Designing a minibinder against an antibiotic biosynthesis monooxygenase

The target is an antibiotic biosynthesis monooxygenase from a Gammaproteobacteria bacterium.

Target sequence: MPIDADEEYSNAAVPKPHFAVVLVPARSRSRFSASCVEIFDSALSAMNHADPSNRKFAARVSGPSKSSEGQSIFYLLEWLDESP

Starting binder: QPPIVLSREEVKIRVREILKQMEEFLKENKGKSSYKRKLRNFLTMLKNPDEISEKFYEKQQREGLTFSSKEQITIDIVRFMRKFAREEIRKQQ

Predicted structure:
Amino acid sequence: MPIDADEEYSNAAVPKPHFAVVLVPARSRSRFSASCVEIFDSALSAMNHADPSNRKFAARVSGPSKSSEGQSIFYLLEWLDESP
Amino acid sequence: QPPIVLSREEVKIRVREILKQMEEFLKENKGKSSYKRKLRNFLTMLKNPDEISEKFYEKQQREGLTFSSKEQITIDIVRFMRKFAREEIRKQQ
Repeated sequence: MPIDADEEYSNAAVPKPHFAVVLVPARSRSRFSASCVEIFDSALSAMNHADPSNRKFAARVSGPSKSSEGQSIFYLLEWLDESP
Repeated sequence: QPPIVLSREEVKIRVREILKQMEEFLKENKGKSSYKRKLRNFLTMLKNPDEISEKFYEKQQREGLTFSSKEQITIDIVRFMRKFAREEIRKQQ
């Protein structure tokens, strides 16, 4: 079973967990447009930047990934404190 | 990977590190939004780090808590601190 750079085994293609703040406008889903996600280098930094009253929640997310339509997205892994 | 259980001293160290980082965060972003004002108010309720540390350690022991990573320890301590601060604020009302 050969592996080559074009077979999705490239070192850049694997989605990774990140700490983030996610803007959740109205209804929460388990996937989010990358435009709604701000990545932070630590859980503490993400939690410090959360602002639930403005619908911004700290999370662990997985991504970036591509949807079937080619949109850059992140998947929710967990909410770090308050959830929408 | 073995689960992590913190000693009493390790809890004290981590609580103080987290409080220091939160204070530094507030200094870098003074006056930017109302949620920062809320965090500042929570931090005034966290002025006794030894009490916070002891209560978190007691919770770990009582509930048999273990942690999978350093990041999870930070998340759980910060969640505990926020809950502690909200309860302290409620007592003043």

All structures and outcomes here are computed, so each verdict reflects a predicted interface score and no measurement.

The first design, Q21E/I73V/R82K, is superior to the start by the score and becomes the incumbent. Binder Lys82, on helix 3, keeps the arginine's salt bridge to target Asp81 but drops its hydrogen bond to the Met47 backbone. On helix 1, Glu21 lies against target Leu44 as the glutamine did, while Met22 loses that contact. Position 73 stays off the interface, and no single change can be credited.

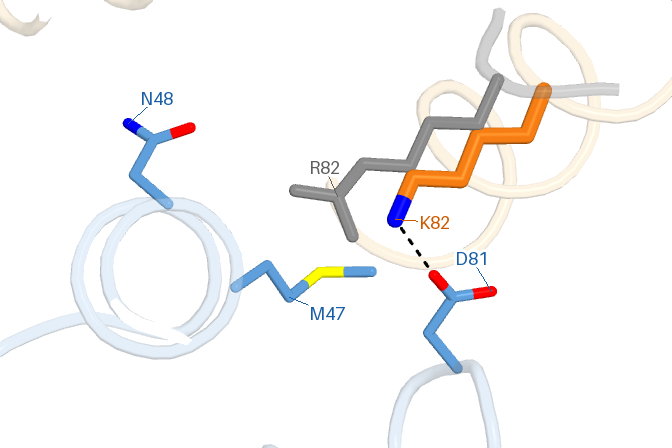
R82K beside target Met47, Asn48 and Asp81, with the old side chain gray, the new one orange and target residues blue. Each close-up shows one of several predicted models, with close polar atoms joined by dashes; the text goes by what most predictions agree on, which may be fewer bonds.

With E71Q, predicted affinity increases, and the change is kept. Like the glutamate, binder Gln71 touches target Phe19 and hydrogen-bonds to the Ala43 backbone, but it also reaches Ser42 and bonds to Asp6. Removing a negative charge beside an acidic part of the target probably helps.

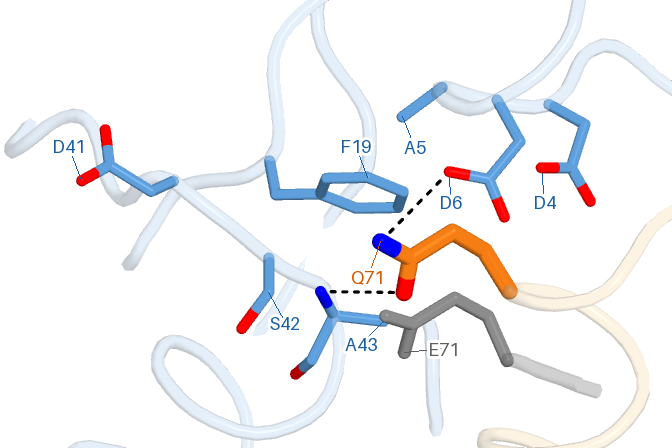
E71Q with target Asp6, Phe19, Ser42 and Ala43.

F25Y is predicted to be strongly deleterious and is dropped. The binder's ring still rests against target Asn48 and His49, and the tyrosine even adds a hydrogen bond to the Asn48 backbone. The contacts do not explain the loss.

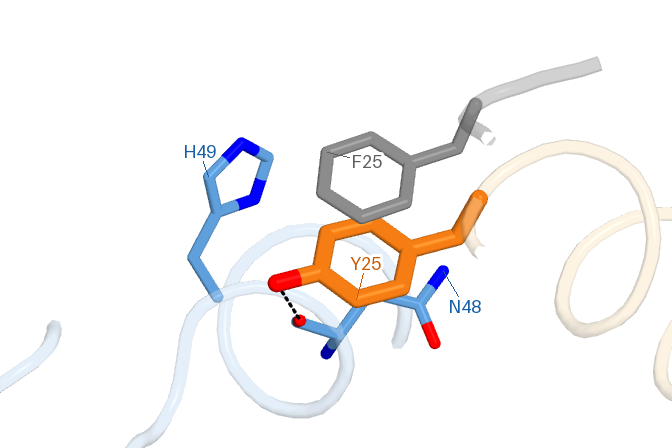
F25Y with target Asn48 and His49.

L39M is predicted to be neutral, so the incumbent stands. Either side chain on binder helix 2 only grazes target Asn48. Nearby, binder Tyr35 picks up target Ala50 and Pro52 while Met22 leaves Leu44, to no net effect.

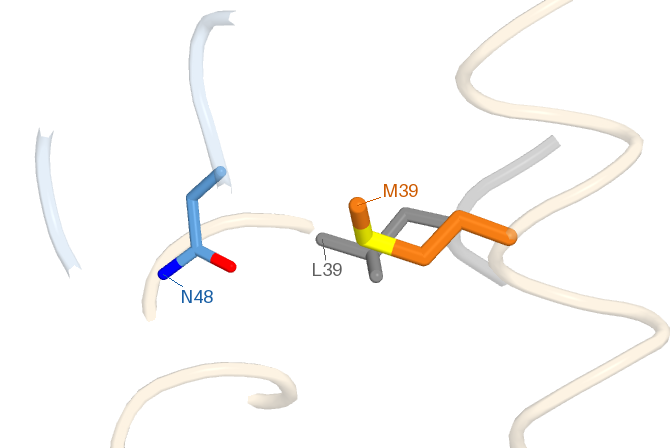
L39M beside target Asn48.

Predicted affinity is much lower for S34F/K38P/I75K, which is discarded. Binder Ile75 fitted against target Ala43, Met47 and Leu80; lysine keeps only Leu80 and forms a salt bridge with Glu78. Pro38 loses the hydrogen bond to target Ser53 and may distort helix 2, while Phe34 remains peripheral. The binder shifts, plausibly because both a hydrophobic anchor and a helix are disturbed.

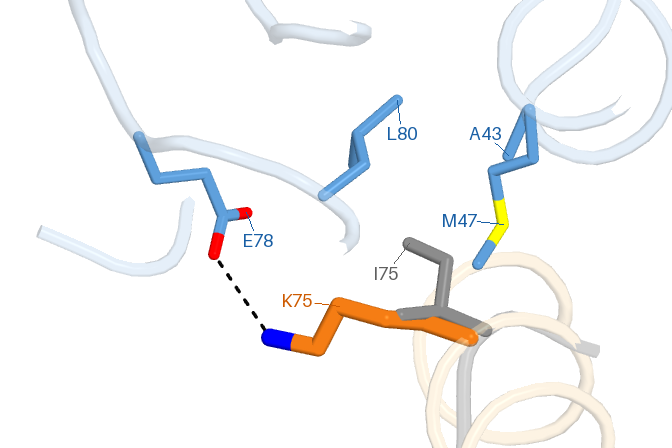
I75K with target Ala43, Met47, Glu78 and Leu80.

F25Q/K38S/Q72H is far inferior by the score and is also set aside. Binder Gln25 trades the ring's contacts with target Asn48 and His49 for a hydrogen bond to Ser45, and the short Ser38 no longer reaches Ser53. His72, like the glutamine, just skims target Glu78. The binder moves, and its Ile18 comes off target Leu44.

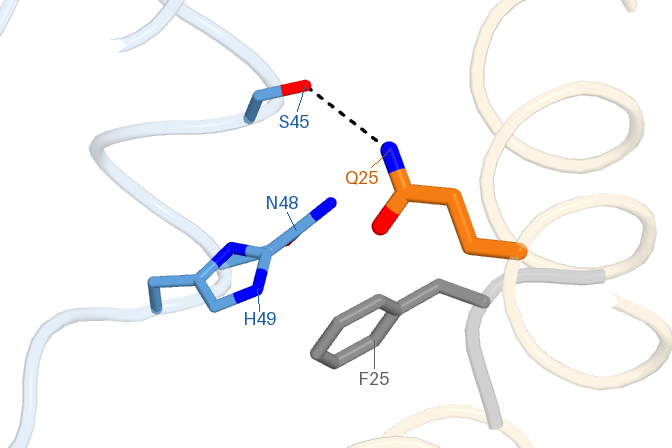
F25Q with target Ser45, Asn48 and His49.

I75L alone sharply decreases predicted affinity and is rejected. The binder can no longer be placed reliably. Since leucine is just as large and about as hydrophobic, the patch formed by target Ala43, Met47 and Leu80 seems to need the branching of isoleucine.

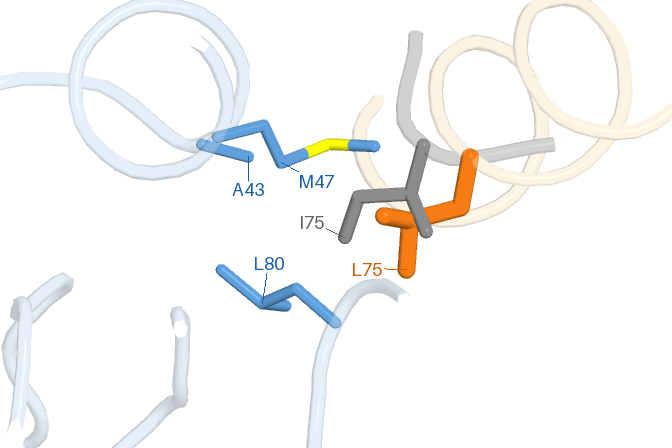
I75L with target Ala43, Met47 and Leu80.

For E21A/L39I/Q72R, predicted affinity is lower, and the incumbent stays. Binder Ala21 hardly reaches target Leu44, and Ile18 and Met22 lose it too. Ile39 remains marginal. Arg72 gains a salt bridge to target Glu78, which may be too little to offset the loosening of helix 1.

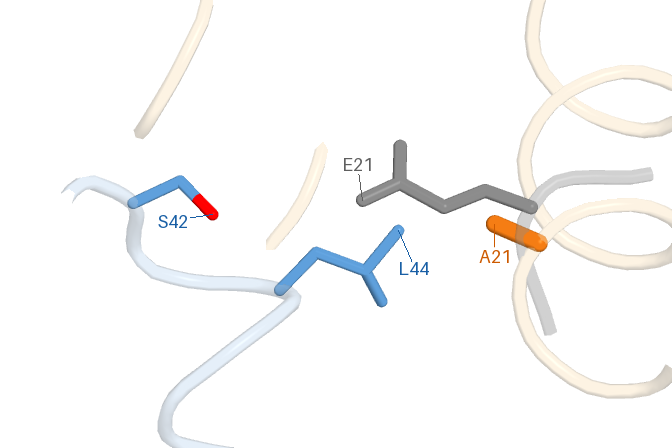
E21A with target Ser42 and Leu44.

I18F is predicted to be highly deleterious and is not kept. Binder Ile18 sat against target Leu44, whereas the phenylalanine only brushes it. The binder shifts and its Gln71 loses the bond to the target's Ala43 backbone, suggesting that a ring fits poorly here.

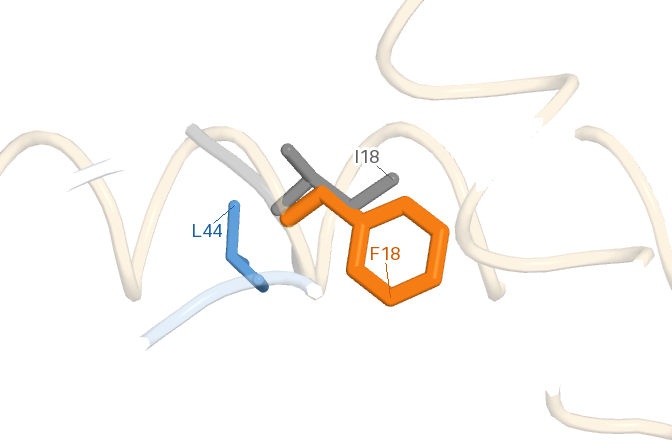
I18F beside target Leu44.

I18M likewise gives much lower predicted affinity and is dropped. No dependable binding mode emerges. A flexible methionine apparently cannot replace the compact isoleucine against target Leu44.

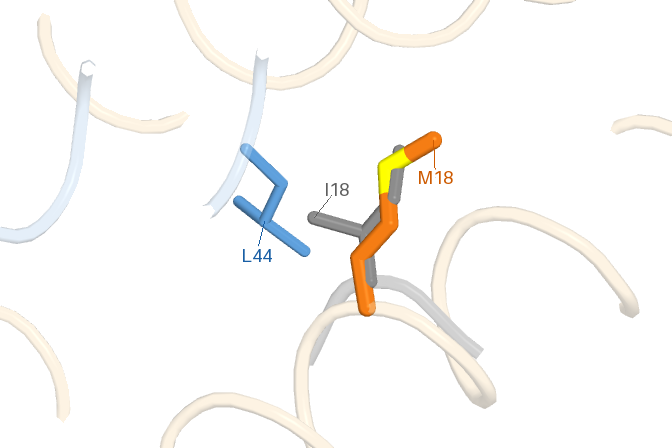
I18M beside target Leu44.

With Q72K, predicted affinity falls steeply, leaving the incumbent in place. Binder Gln72 only skimmed target Glu78, and a lysine might seem a good partner for that acid, yet the placement becomes uncertain. The contacts offer no reason.

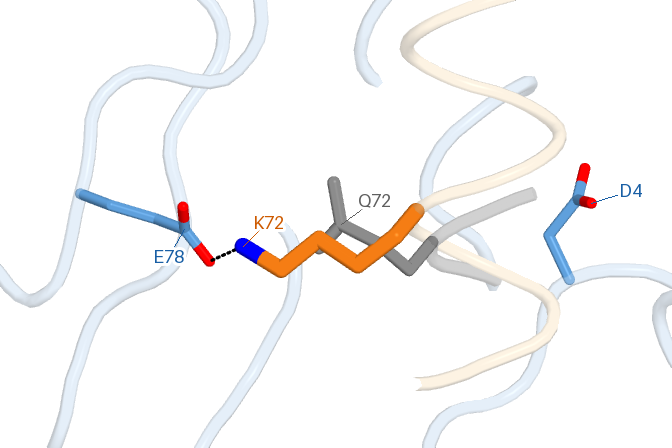
Q72K with target Asp4 and Glu78.

S69L is much inferior by the score and is discarded. Binder Ser69, in the loop before helix 3, lightly touches target Glu7, and leucine makes no lasting contact. Serine may help start that helix, though the contacts cannot establish this.

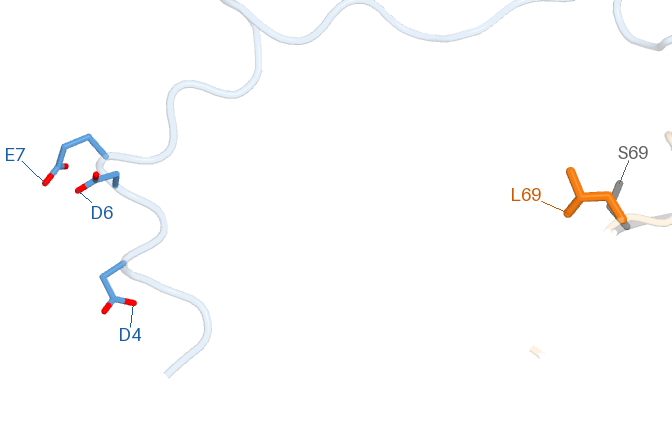
S69L with target Asp4, Asp6 and Glu7.

Y35N is predicted to be beneficial and gives the new incumbent. Binder Asn35 keeps the tyrosine's contact with target Asp51 and adds a hydrogen bond to the Ala50 backbone. In this pose, a small amide appears well suited to the target's polar loop.

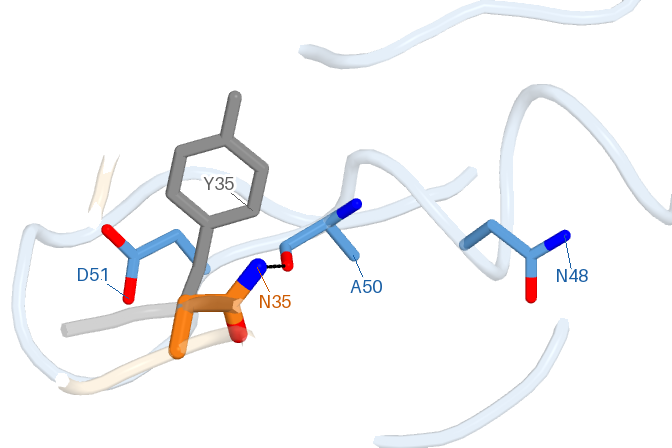
Y35N with target Asn48, Ala50 and Asp51.

Predicted affinity decreases greatly with E21Q/N35D/K82D, and it is rejected. There is no reliable complex to inspect, but charge repulsion is a reasonable guess. Binder Asp35 would sit beside target Asp51, and binder Asp82 would face Asp81 where lysine made a salt bridge. Gln21 simply restores the starting residue.

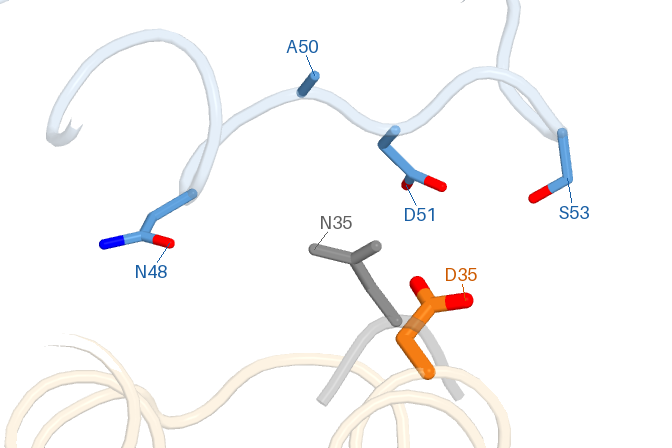
N35D, laid onto the earlier design's pose, with target Asn48, Ala50, Asp51 and Ser53.

F25Y/N35Y/L39K is superior by the score and takes over as incumbent. Binder Tyr25 holds target Asn48 and His49, while neither the restored Tyr35 nor Lys39 steadily touches the target. The binder resettles so that its Ser33 hydrogen-bonds to target Asn54 and its Lys38 to the backbone of Asn48 and Ala50. This sequence differs from the earlier F25Y design only by L39K, so with Tyr25 present the lysine makes a large difference, presumably by influencing how helix 2 sits.

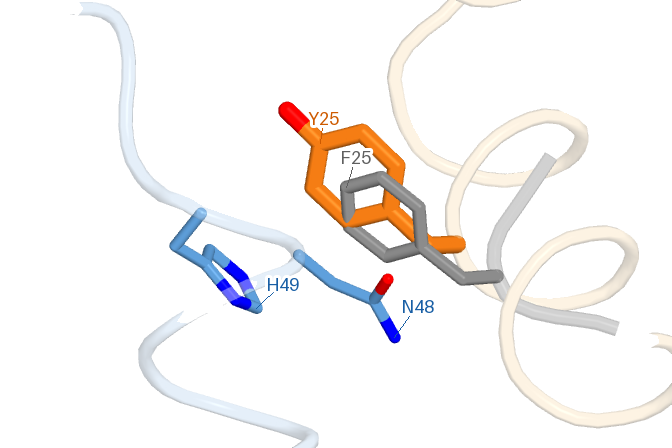
F25Y in this design, with target Asn48 and His49.

I18L/I75M/R79M has far lower predicted affinity and is not carried forward. The binder finds no convincing position. Both of its isoleucines that proved sensitive are replaced, and the charge of Arg79 disappears from beside target Asp81; any of these could contribute.

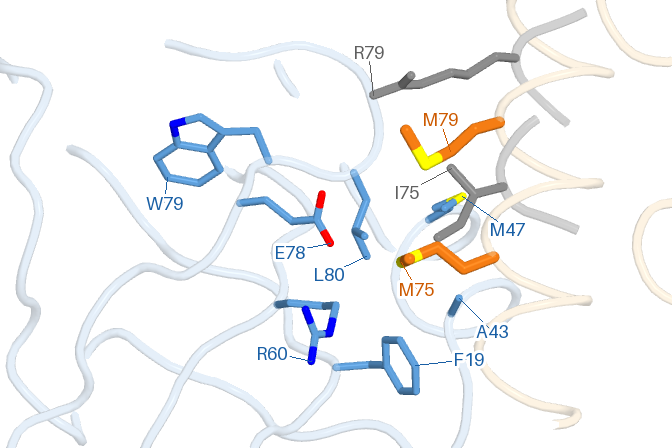
I75M and R79M with target Ala43, Met47, Glu78, Trp79 and Leu80.

Y25Q/T74D/V78I is predicted to be very deleterious, and the incumbent remains. Binder Gln25 hydrogen-bonds to target Ser45 and Asn48 but gives up His49. Asp74 loses the threonine's contact with target Leu44, an unlikely partner for a carboxylate, although Ile78 reaches both Leu44 and Met47. The binder shifts, and its Ser33 and Lys38 exchange or lose their recently gained bonds.

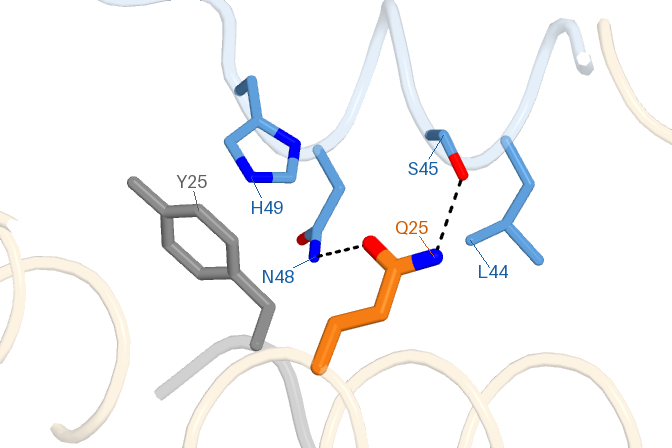
Y25Q with target Leu44, Ser45, Asn48 and His49.

S34H/Q71L/T74Y is far inferior by the score and is dropped. The docking is too uncertain to read. Binder Leu71 cannot make the side-chain bond to target Ala43, Tyr74 may crowd Leu44, and His34 replaces a serine at the edge near Asp51. Their effects cannot be separated.

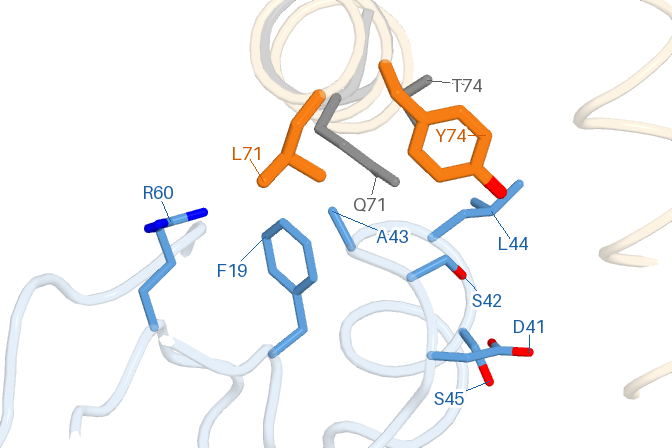
Q71L and T74Y, laid onto the earlier design's pose, with target Phe19, Ala43 and Leu44.

Q71F leaves predicted affinity about the same and is not adopted. Binder Phe71 loses the bond to target Ala43 but lies against Phe19 and Arg60, while binder Arg79 gains a salt bridge to Asp81. That hydrogen bond therefore seems replaceable by other contacts.

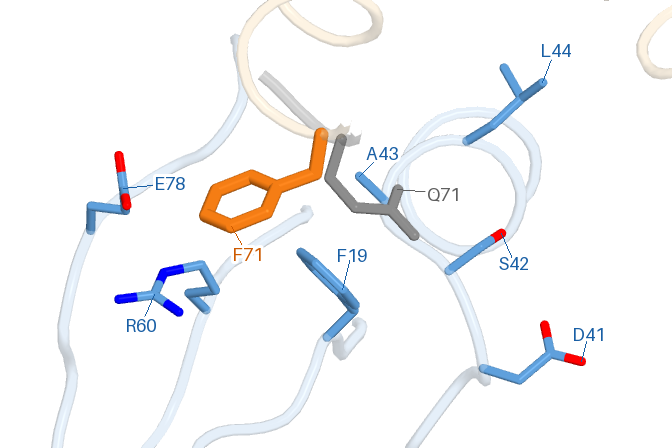
Q71F with target Phe19, Ala43 and Arg60.

The best design overall is the one produced by F25Y/N35Y/L39K. It carries Q21E/F25Y/L39K/E71Q/I73V/R82K relative to the start, is far superior to it by the score, and has a confidently predicted interface.

Final binder: QPPIVLSREEVKIRVREILKEMEEYLKENKGKSSYKRKKRNFLTMLKNPDEISEKFYEKQQREGLTFSSKQQVTIDIVRFMKKFAREEIRKQQ

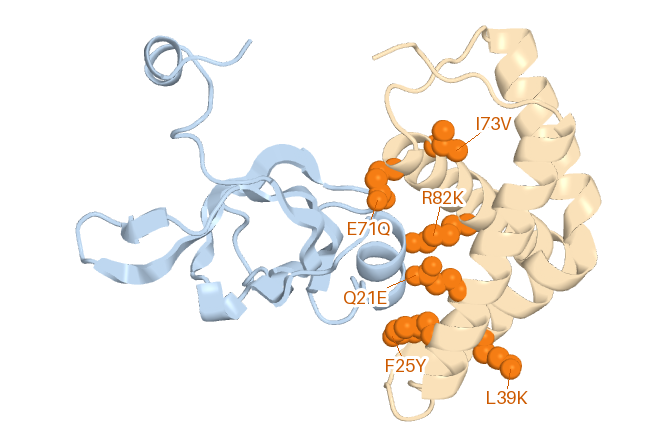
The final complex, with the target pale blue, the binder pale orange and side chains that differ from the start as orange spheres.

The predictions favor a closely fitted hydrophobic center with polar edges. The binder needs Ile75 against target Ala43, Met47 and Leu80, and Ile18 against Leu44; even conservative replacements are predicted to be costly. Binder Glu21 and Thr74 also cover Leu44, and Val78 covers Met47. Position 25 appears to want a ring against target Asn48 and His49, with tyrosine favored only in the company of Lys39. Position 71, beside target Phe19, does better with glutamine than glutamate and also accepts phenylalanine.

At the edges, the favored design points basic side chains at the target's acids: binder Arg37 toward Asp51, Arg79 toward Asp81, and Lys82 toward Asp81 and Glu82. Binder Ser33 and Lys38 supply hydrogen bonds along the target stretch from Asn48 to Asn54. The predictions argue against replacing either anchoring isoleucine, putting leucine at 69 or lysine at 72 and, less certainly, placing acids opposite the target's aspartates or proline in helix 2. An added hydrogen bond or salt bridge does not by itself raise predicted affinity.